How does a small helical protein grip a surface that is partly greasy and partly charged? The site on this GNAT family N-acetyltransferase, from the Bacteroidota/Chlorobiota group, sets nonpolar side chains among acids and arginines. A binder has to cover the former while finding partners, or water, for the latter. All structures and binding effects here are computed, not measured, and may be mistaken.

Target: MTIRQATVADYDRIAQLFRNTILNVNIRHYSPEQVKVWSERVKDTPRWLRKITDQYFLLVEDGDELQGMGSITPDGYLDMMYVSHLHQGKGIARMLVEKLEAFARKREVSLIRVDVSLTARPFFERMGFRIVRPQKVEMDGLIFDNFVMEKQL

Starting 70-residue binder: MSKEEIAKELFEKFLKIQEEAVKEGNKDKAIKRLAKLFIDQFKEFLETGDKEYLEVLSLILEEIEKLRNK

Here is the predicted structure of the unmutated complex.
Amino acid sequence: MTIRQATVADYDRIAQLFRNTILNVNIRHYSPEQVKVWSERVKDTPRWLRKITDQYFLLVEDGDELQGMGSITPDGYLDMMYVSHLHQGKGIARMLVEKLEAFARKREVSLIRVDVSLTARPFFERMGFRIVRPQKVEMDGLIFDNFVMEKQL
Amino acid sequence: MSKEEIAKELFEKFLKIQEEAVKEGNKDKAIKRLAKLFIDQFKEFLETGDKEYLEVLSLILEEIEKLRNK
């Protein structure tokens, strides 16, 4: 198991992880229609290539198997946190968050902000994030409840 | 240049880069993945006409060149 920064060459594997995690994990808290709409957002390839190139975007892999991913912007927005439904409970999400926080501290960012799904809320609370407010996000005509959370570094 | 002329130049550059990679015996998995991504995104340009895909194609070629020069 290794952790490395993503490149544009990783897009197809990133997209597959994104879709599979949403369809198999987030279905616990969101409707089938919601997870379908959410999972298809990765089809906006130009936007996703910009995320990969502009953010500190980490992958956790074992050989060719992508087990997790996490990313943070230079100014402290934690954008991506996804762990394969096949590799839950192995500490992958904790390891990713710790690496992203280290990146933020090195850049002297004092506050990490994140939009957290209903599914991920307990994990982020355990990592020391607090809820700032609940929010509603609209995607393709569907409303998703989630949380704005943050952590002071 | 029109967006169609730009796309043609990018595709011709892609073909030349791939030919050179073959001559060099380069079997880098990342180059192979980028080549597939280039083709997929070129098809998106042809289907949509959206010039944003031209920036994507250029980015992909830059990444292939970085890998070939290492």

The binder meets the target with its second and third helices. Every substitution is in the binder, and each mutant is compared with the baseline, the best design so far.

## Val56 to Ala

Is the Val56 to Ala mutant worse at binding than the baseline?

Prediction: No, it's better.

Val56, in the third helix, touches the target's Pro46 and Leu49; alanine keeps only Pro46. Elsewhere, binder Glu55 gains a salt bridge to target Arg50, and binder Arg33 a hydrogen bond to the target's Ala9 backbone. Two like-charge pairings disappear, as does one salt bridge. The smaller side chain may let the helices settle more comfortably. Ala56 joins the baseline.

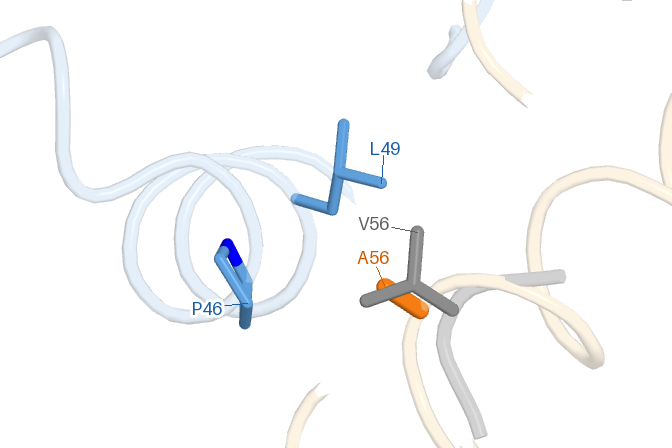
Val56 to Ala beside target Pro46 and Leu49, with the old side chain gray, the new one orange and target residues blue. Throughout, dashed lines are the polar contacts of just the one model drawn; the text counts only contacts that most of the models share.

## Tyr53 to Val, Ala56 to Met

Is binding better after Tyr53 to Val and Ala56 to Met, or not?

Prediction: It's far worse.

Tyrosine's ring rests on the target's Pro46, which valine only grazes. Methionine reaches target Leu49, but Arg33 loses its backbone hydrogen bond. Lost cover on the proline or crowding at 56 could each be responsible.

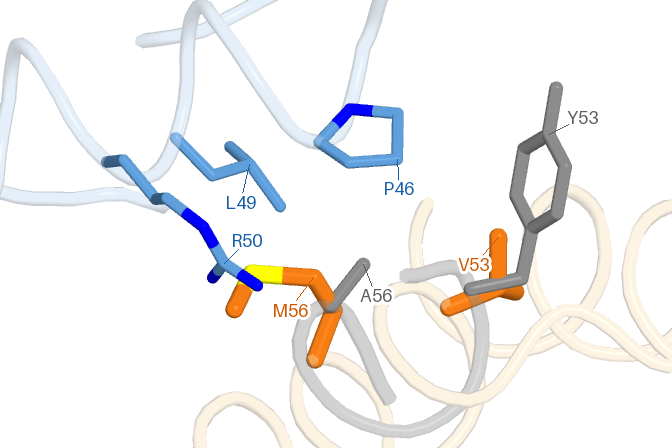
Tyr53 to Val and Ala56 to Met, with target Pro46, Leu49 and Arg50.

## Glu63 to Asn

Which binds more strongly, the Glu63 to Asn mutant or the baseline?

Prediction: Neither; they look equivalent.

Glu63, late in the third helix, lies against the target's Thr7 and Val8. The shorter asparagine keeps only Val8. Glu55's salt bridge also goes, while binder Leu59 picks up Val8, perhaps compensating. Glu63 stays.

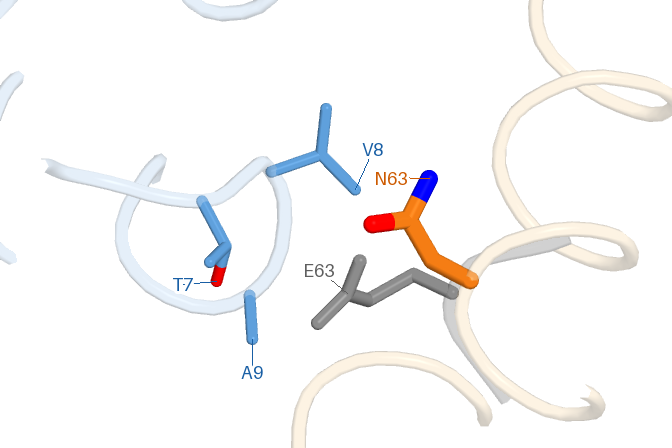
Glu63 to Asn, with target Thr7, Val8 and Ala9.

## Glu63 to Asp

Does the Glu63 to Asp mutant retain less affinity than the baseline?

Prediction: Yes, it retains less.

Aspartate keeps the charge but is one carbon shorter. It hydrogen-bonds to the target's Val8 backbone and loses Thr7. Asparagine also loses Thr7 with no net cost, so reach alone cannot explain this result.

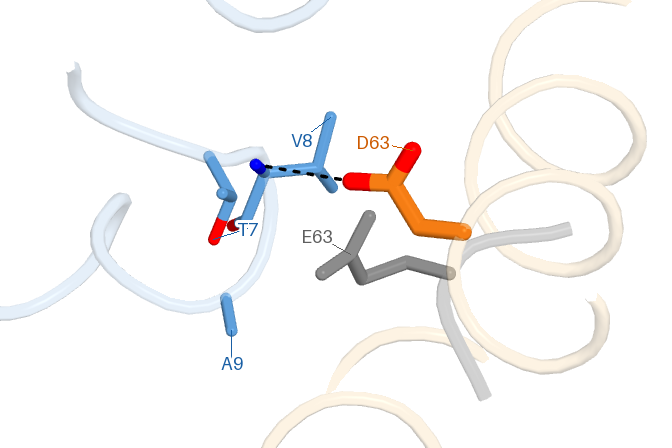
Glu63 to Asp, with target Thr7, Val8 and Ala9.

## Leu37 to Ile, Tyr53 to Glu

Should Leu37 to Ile with Tyr53 to Glu be considered a downgrade?

Prediction: Yes, a large one.

Leu37, in the second helix, nestles against the target's Tyr11 and Leu49. Isoleucine, branched nearer the backbone, touches Ala9 instead. Glu53 still meets target Pro46, but offers a charge in place of an aromatic face. Either change could weaken the nonpolar packing.

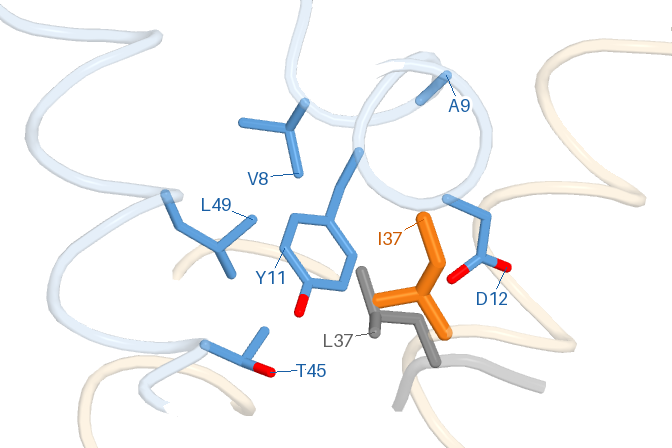
Leu37 to Ile, with target residues including Ala9, Tyr11 and Leu49.

## Leu37 to His, Ala56 to Pro

Would one expect weaker binding from Leu37 to His with Ala56 to Pro?

Prediction: Yes, much weaker.

The mutant has no reliable bound position, so its contacts cannot be read. Histidine brings polarity where leucine meets the target's Tyr11 and Leu49, and proline tends to break helices. Both are plausible culprits.

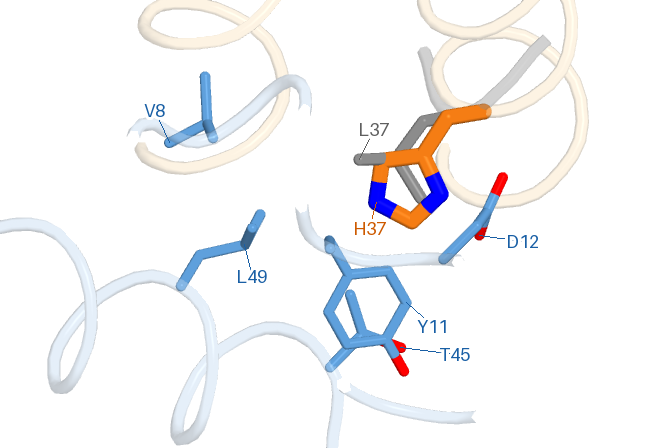
Leu37 to His, with target residues including Tyr11 and Leu49.

## Arg33 to Lys

Is the Arg33 to Lys mutant a poorer binder than the baseline?

Prediction: No, they're comparable.

Arginine, in the second helix, hydrogen-bonds to the target's Ala9 backbone. Lysine keeps the positive charge but finds no lasting partner, suggesting that this bond contributes little. Arg33 stays.

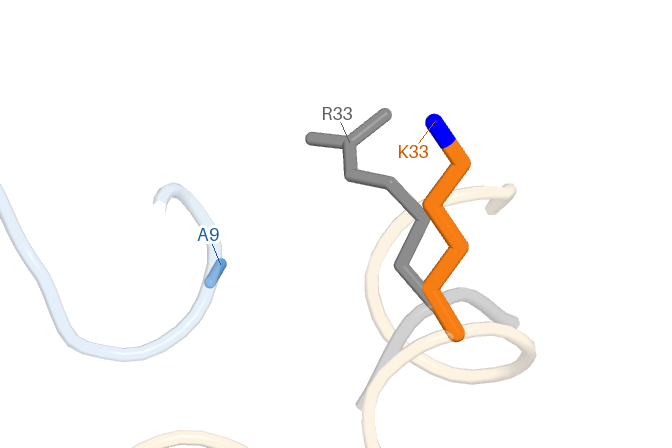
Arg33 to Lys beside target Ala9.

## Glu55 to Ser, Glu63 to Tyr

Does binding improve after Glu55 to Ser and Glu63 to Tyr?

Prediction: No, it's far worse.

Serine cannot replace Glu55's salt bridge to the target's Arg50, and tyrosine puts a bulky ring where Glu63 meets Thr7 and Val8. With no dependable placement for this mutant, how the damage divides is unclear.

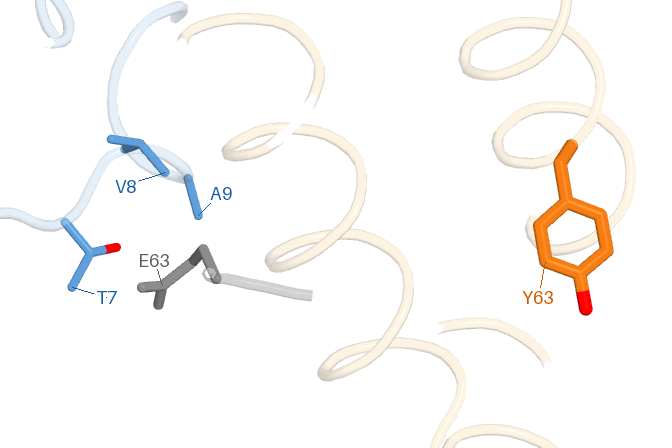
Glu63 to Tyr near target Thr7, Val8 and Ala9, with the mutant laid onto the earlier design's pose.

## Glu4 to Asp

Rank Glu4 to Asp against the baseline: which binds more strongly?

Prediction: Neither has the edge.

Position 4 is in the first helix, where neither acid makes steady contact with the target. Glu4 stays.

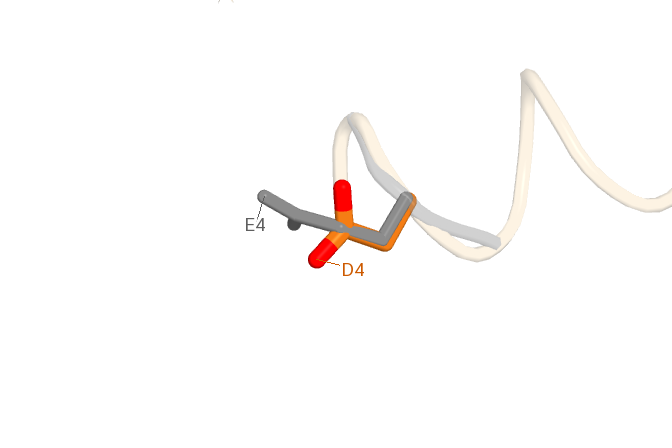
Glu4 to Asp, with no target residue close enough to draw.

## Leu34 to Ala, Glu52 to Asp

Does the mutant with Leu34 to Ala and Glu52 to Asp hold less affinity than the baseline?

Prediction: No, it holds more.

In the second helix, Ala34 keeps the target's Ala9 and gives up Val8. In the third, Asp52 still touches target Pro46 but no longer sits close to Asp44, plausibly easing repulsion between acids. Binder Lys36 regains a salt bridge to target Asp12, while Arg33 trades its backbone hydrogen bond for contact with the like-charged target Arg13. Neither substitution can take sole credit, and both join the baseline.

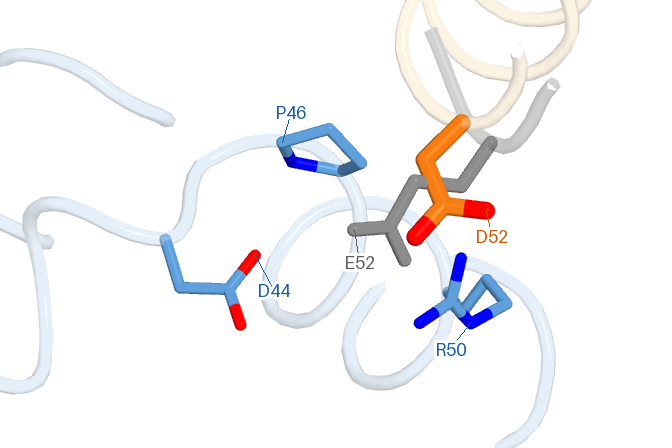
Glu52 to Asp, with target Asp44, Pro46 and Arg50.

## Glu63 to Asn, with Ala34 and Asp52 in place

Is Glu63 to Asn a downgrade from this baseline?

Prediction: Yes, a downgrade.

Here Glu63 hydrogen-bonds to the target's Thr7 as well as touching it and Val8. Asparagine keeps Val8 and bonds to the Ala9 backbone, but loses Thr7. The same substitution was neutral earlier, perhaps because glutamate then had no hydrogen bond to lose.

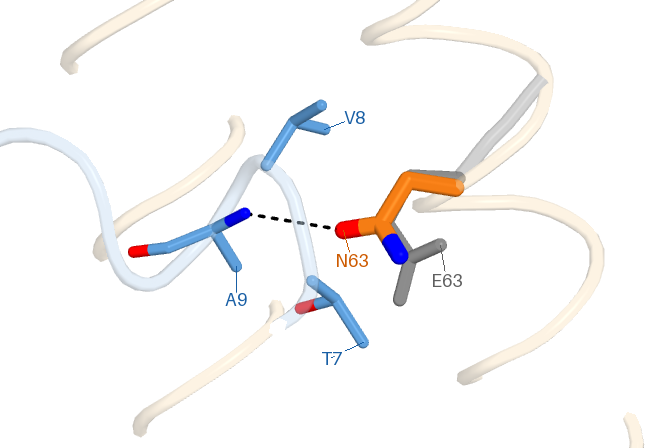
Glu63 to Asn, with target Thr7, Val8 and Ala9.

## Gly49 to Lys

Would one anticipate poorer binding from Gly49 to Lys?

Prediction: No, comparable binding.

This binder loop position makes no steady target contact as either residue, so the added charge probably faces water. Gly49 stays.

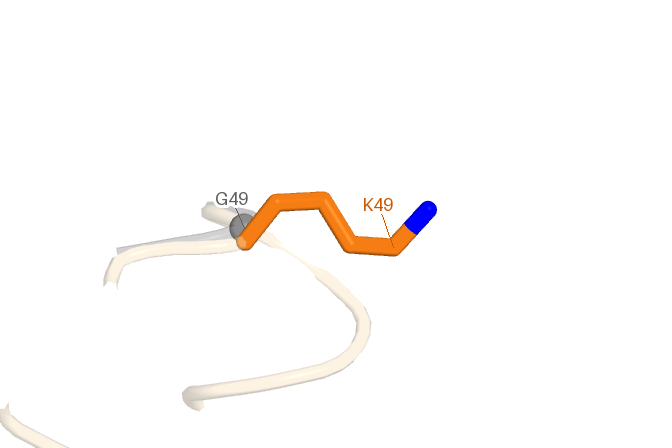
Gly49 to Lys, with no target residue near enough to show.

## Glu63 to Asn, Arg68 to Lys

Is the mutant with Glu63 to Asn and Arg68 to Lys worse than the baseline?

Prediction: Yes, worse.

Asn63 touches the target's Val8 but forfeits the Thr7 hydrogen bond. Neither residue at 68, near the binder's end, engages the target. Asn63 alone is already unfavorable, making it the likely cause.

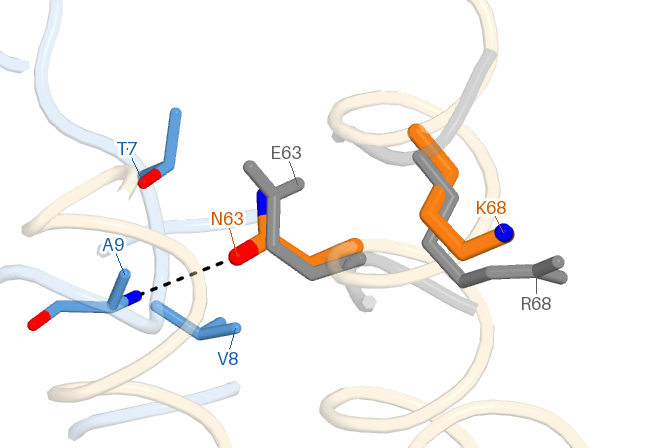
Glu63 to Asn and Arg68 to Lys, with target Thr7, Val8 and Ala9.

## Glu47 to Lys

Is binding better after Glu47 to Lys, or not?

Prediction: Not better; unchanged.

The charge reverses at the end of the second helix, but neither side chain has a stable partner on the target. Glu47 stays.

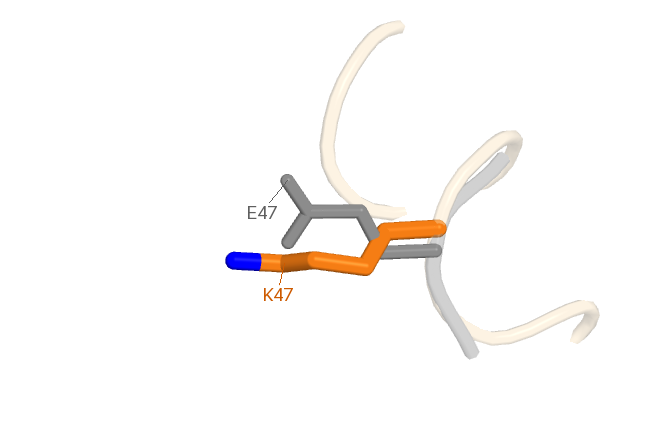
Glu47 to Lys, with no target residue close enough to draw.

## Leu15 to Lys, Glu63 to Asn

Which binds more strongly, the baseline or the mutant with Leu15 to Lys and Glu63 to Asn?

Prediction: The baseline.

Position 15, in the first helix, has no steady target contact before or after. Asn63 again swaps the target's Thr7 for the Ala9 backbone, which may be enough to explain the decline.

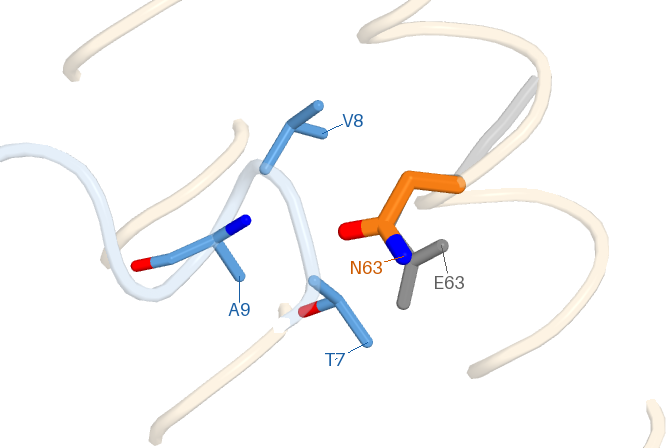
Glu63 to Asn, with target Thr7, Val8 and Ala9.

## Phe11 to Tyr, Glu63 to Asn

Does the mutant with Phe11 to Tyr and Glu63 to Asn retain less affinity than the baseline?

Prediction: Yes, less.

The hydroxyl added in the first helix brings no target contact. Asn63 makes the same trade of Thr7 for Ala9, and there is no sign that the binder's new tyrosine rescues it.

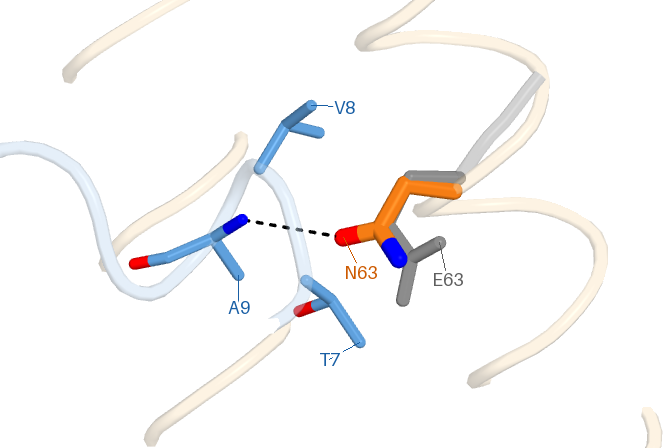
Glu63 to Asn, with target Thr7, Val8 and Ala9.

## The overall picture

The best design carries Leu34 to Ala, Glu52 to Asp and Val56 to Ala. It has a confidently modelled interface and is predicted to bind far better than the start.

Final binder: MSKEEIAKELFEKFLKIQEEAVKEGNKDKAIKRAAKLFIDQFKEFLETGDKDYLEALSLILEEIEKLRNK

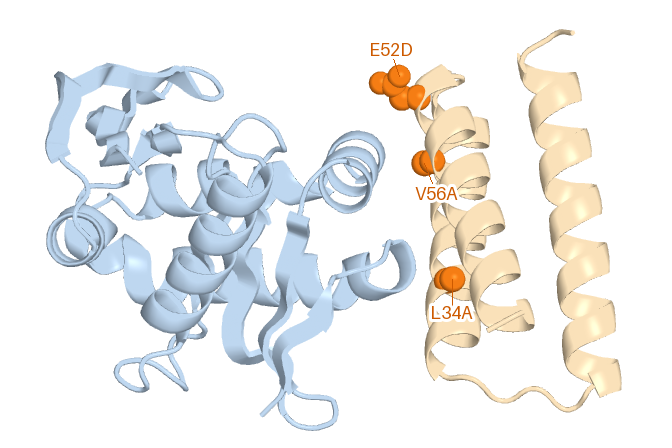
The final complex, with the target pale blue, the binder pale orange and side chains that differ from the start as orange spheres.

The predictions favor a nonpolar center: binder Leu37 against target Tyr11 and Leu49, Leu59 and Ile60 also on Leu49, and Tyr53 on Pro46. Mutants replacing Leu37 or Tyr53 fare far worse, though each carries a second substitution. Beside this center, small residues are favored: alanine at 56 and, tested only together, alanine at 34 and aspartate at 52.

Around the edge, the modelled binder pairs Glu55 with target Arg50, Lys36 with Asp12, and Lys29 and Arg33 with Asp64, although lysine serves about as well at 33 on an earlier baseline. Position 63 is best left as glutamate, which reaches target Thr7. The predictions argue against shortening that side chain, and more tentatively against bulk or proline at 56 and an acid close to target Asp44. Substitutions made alone away from the interface bring no predicted gain.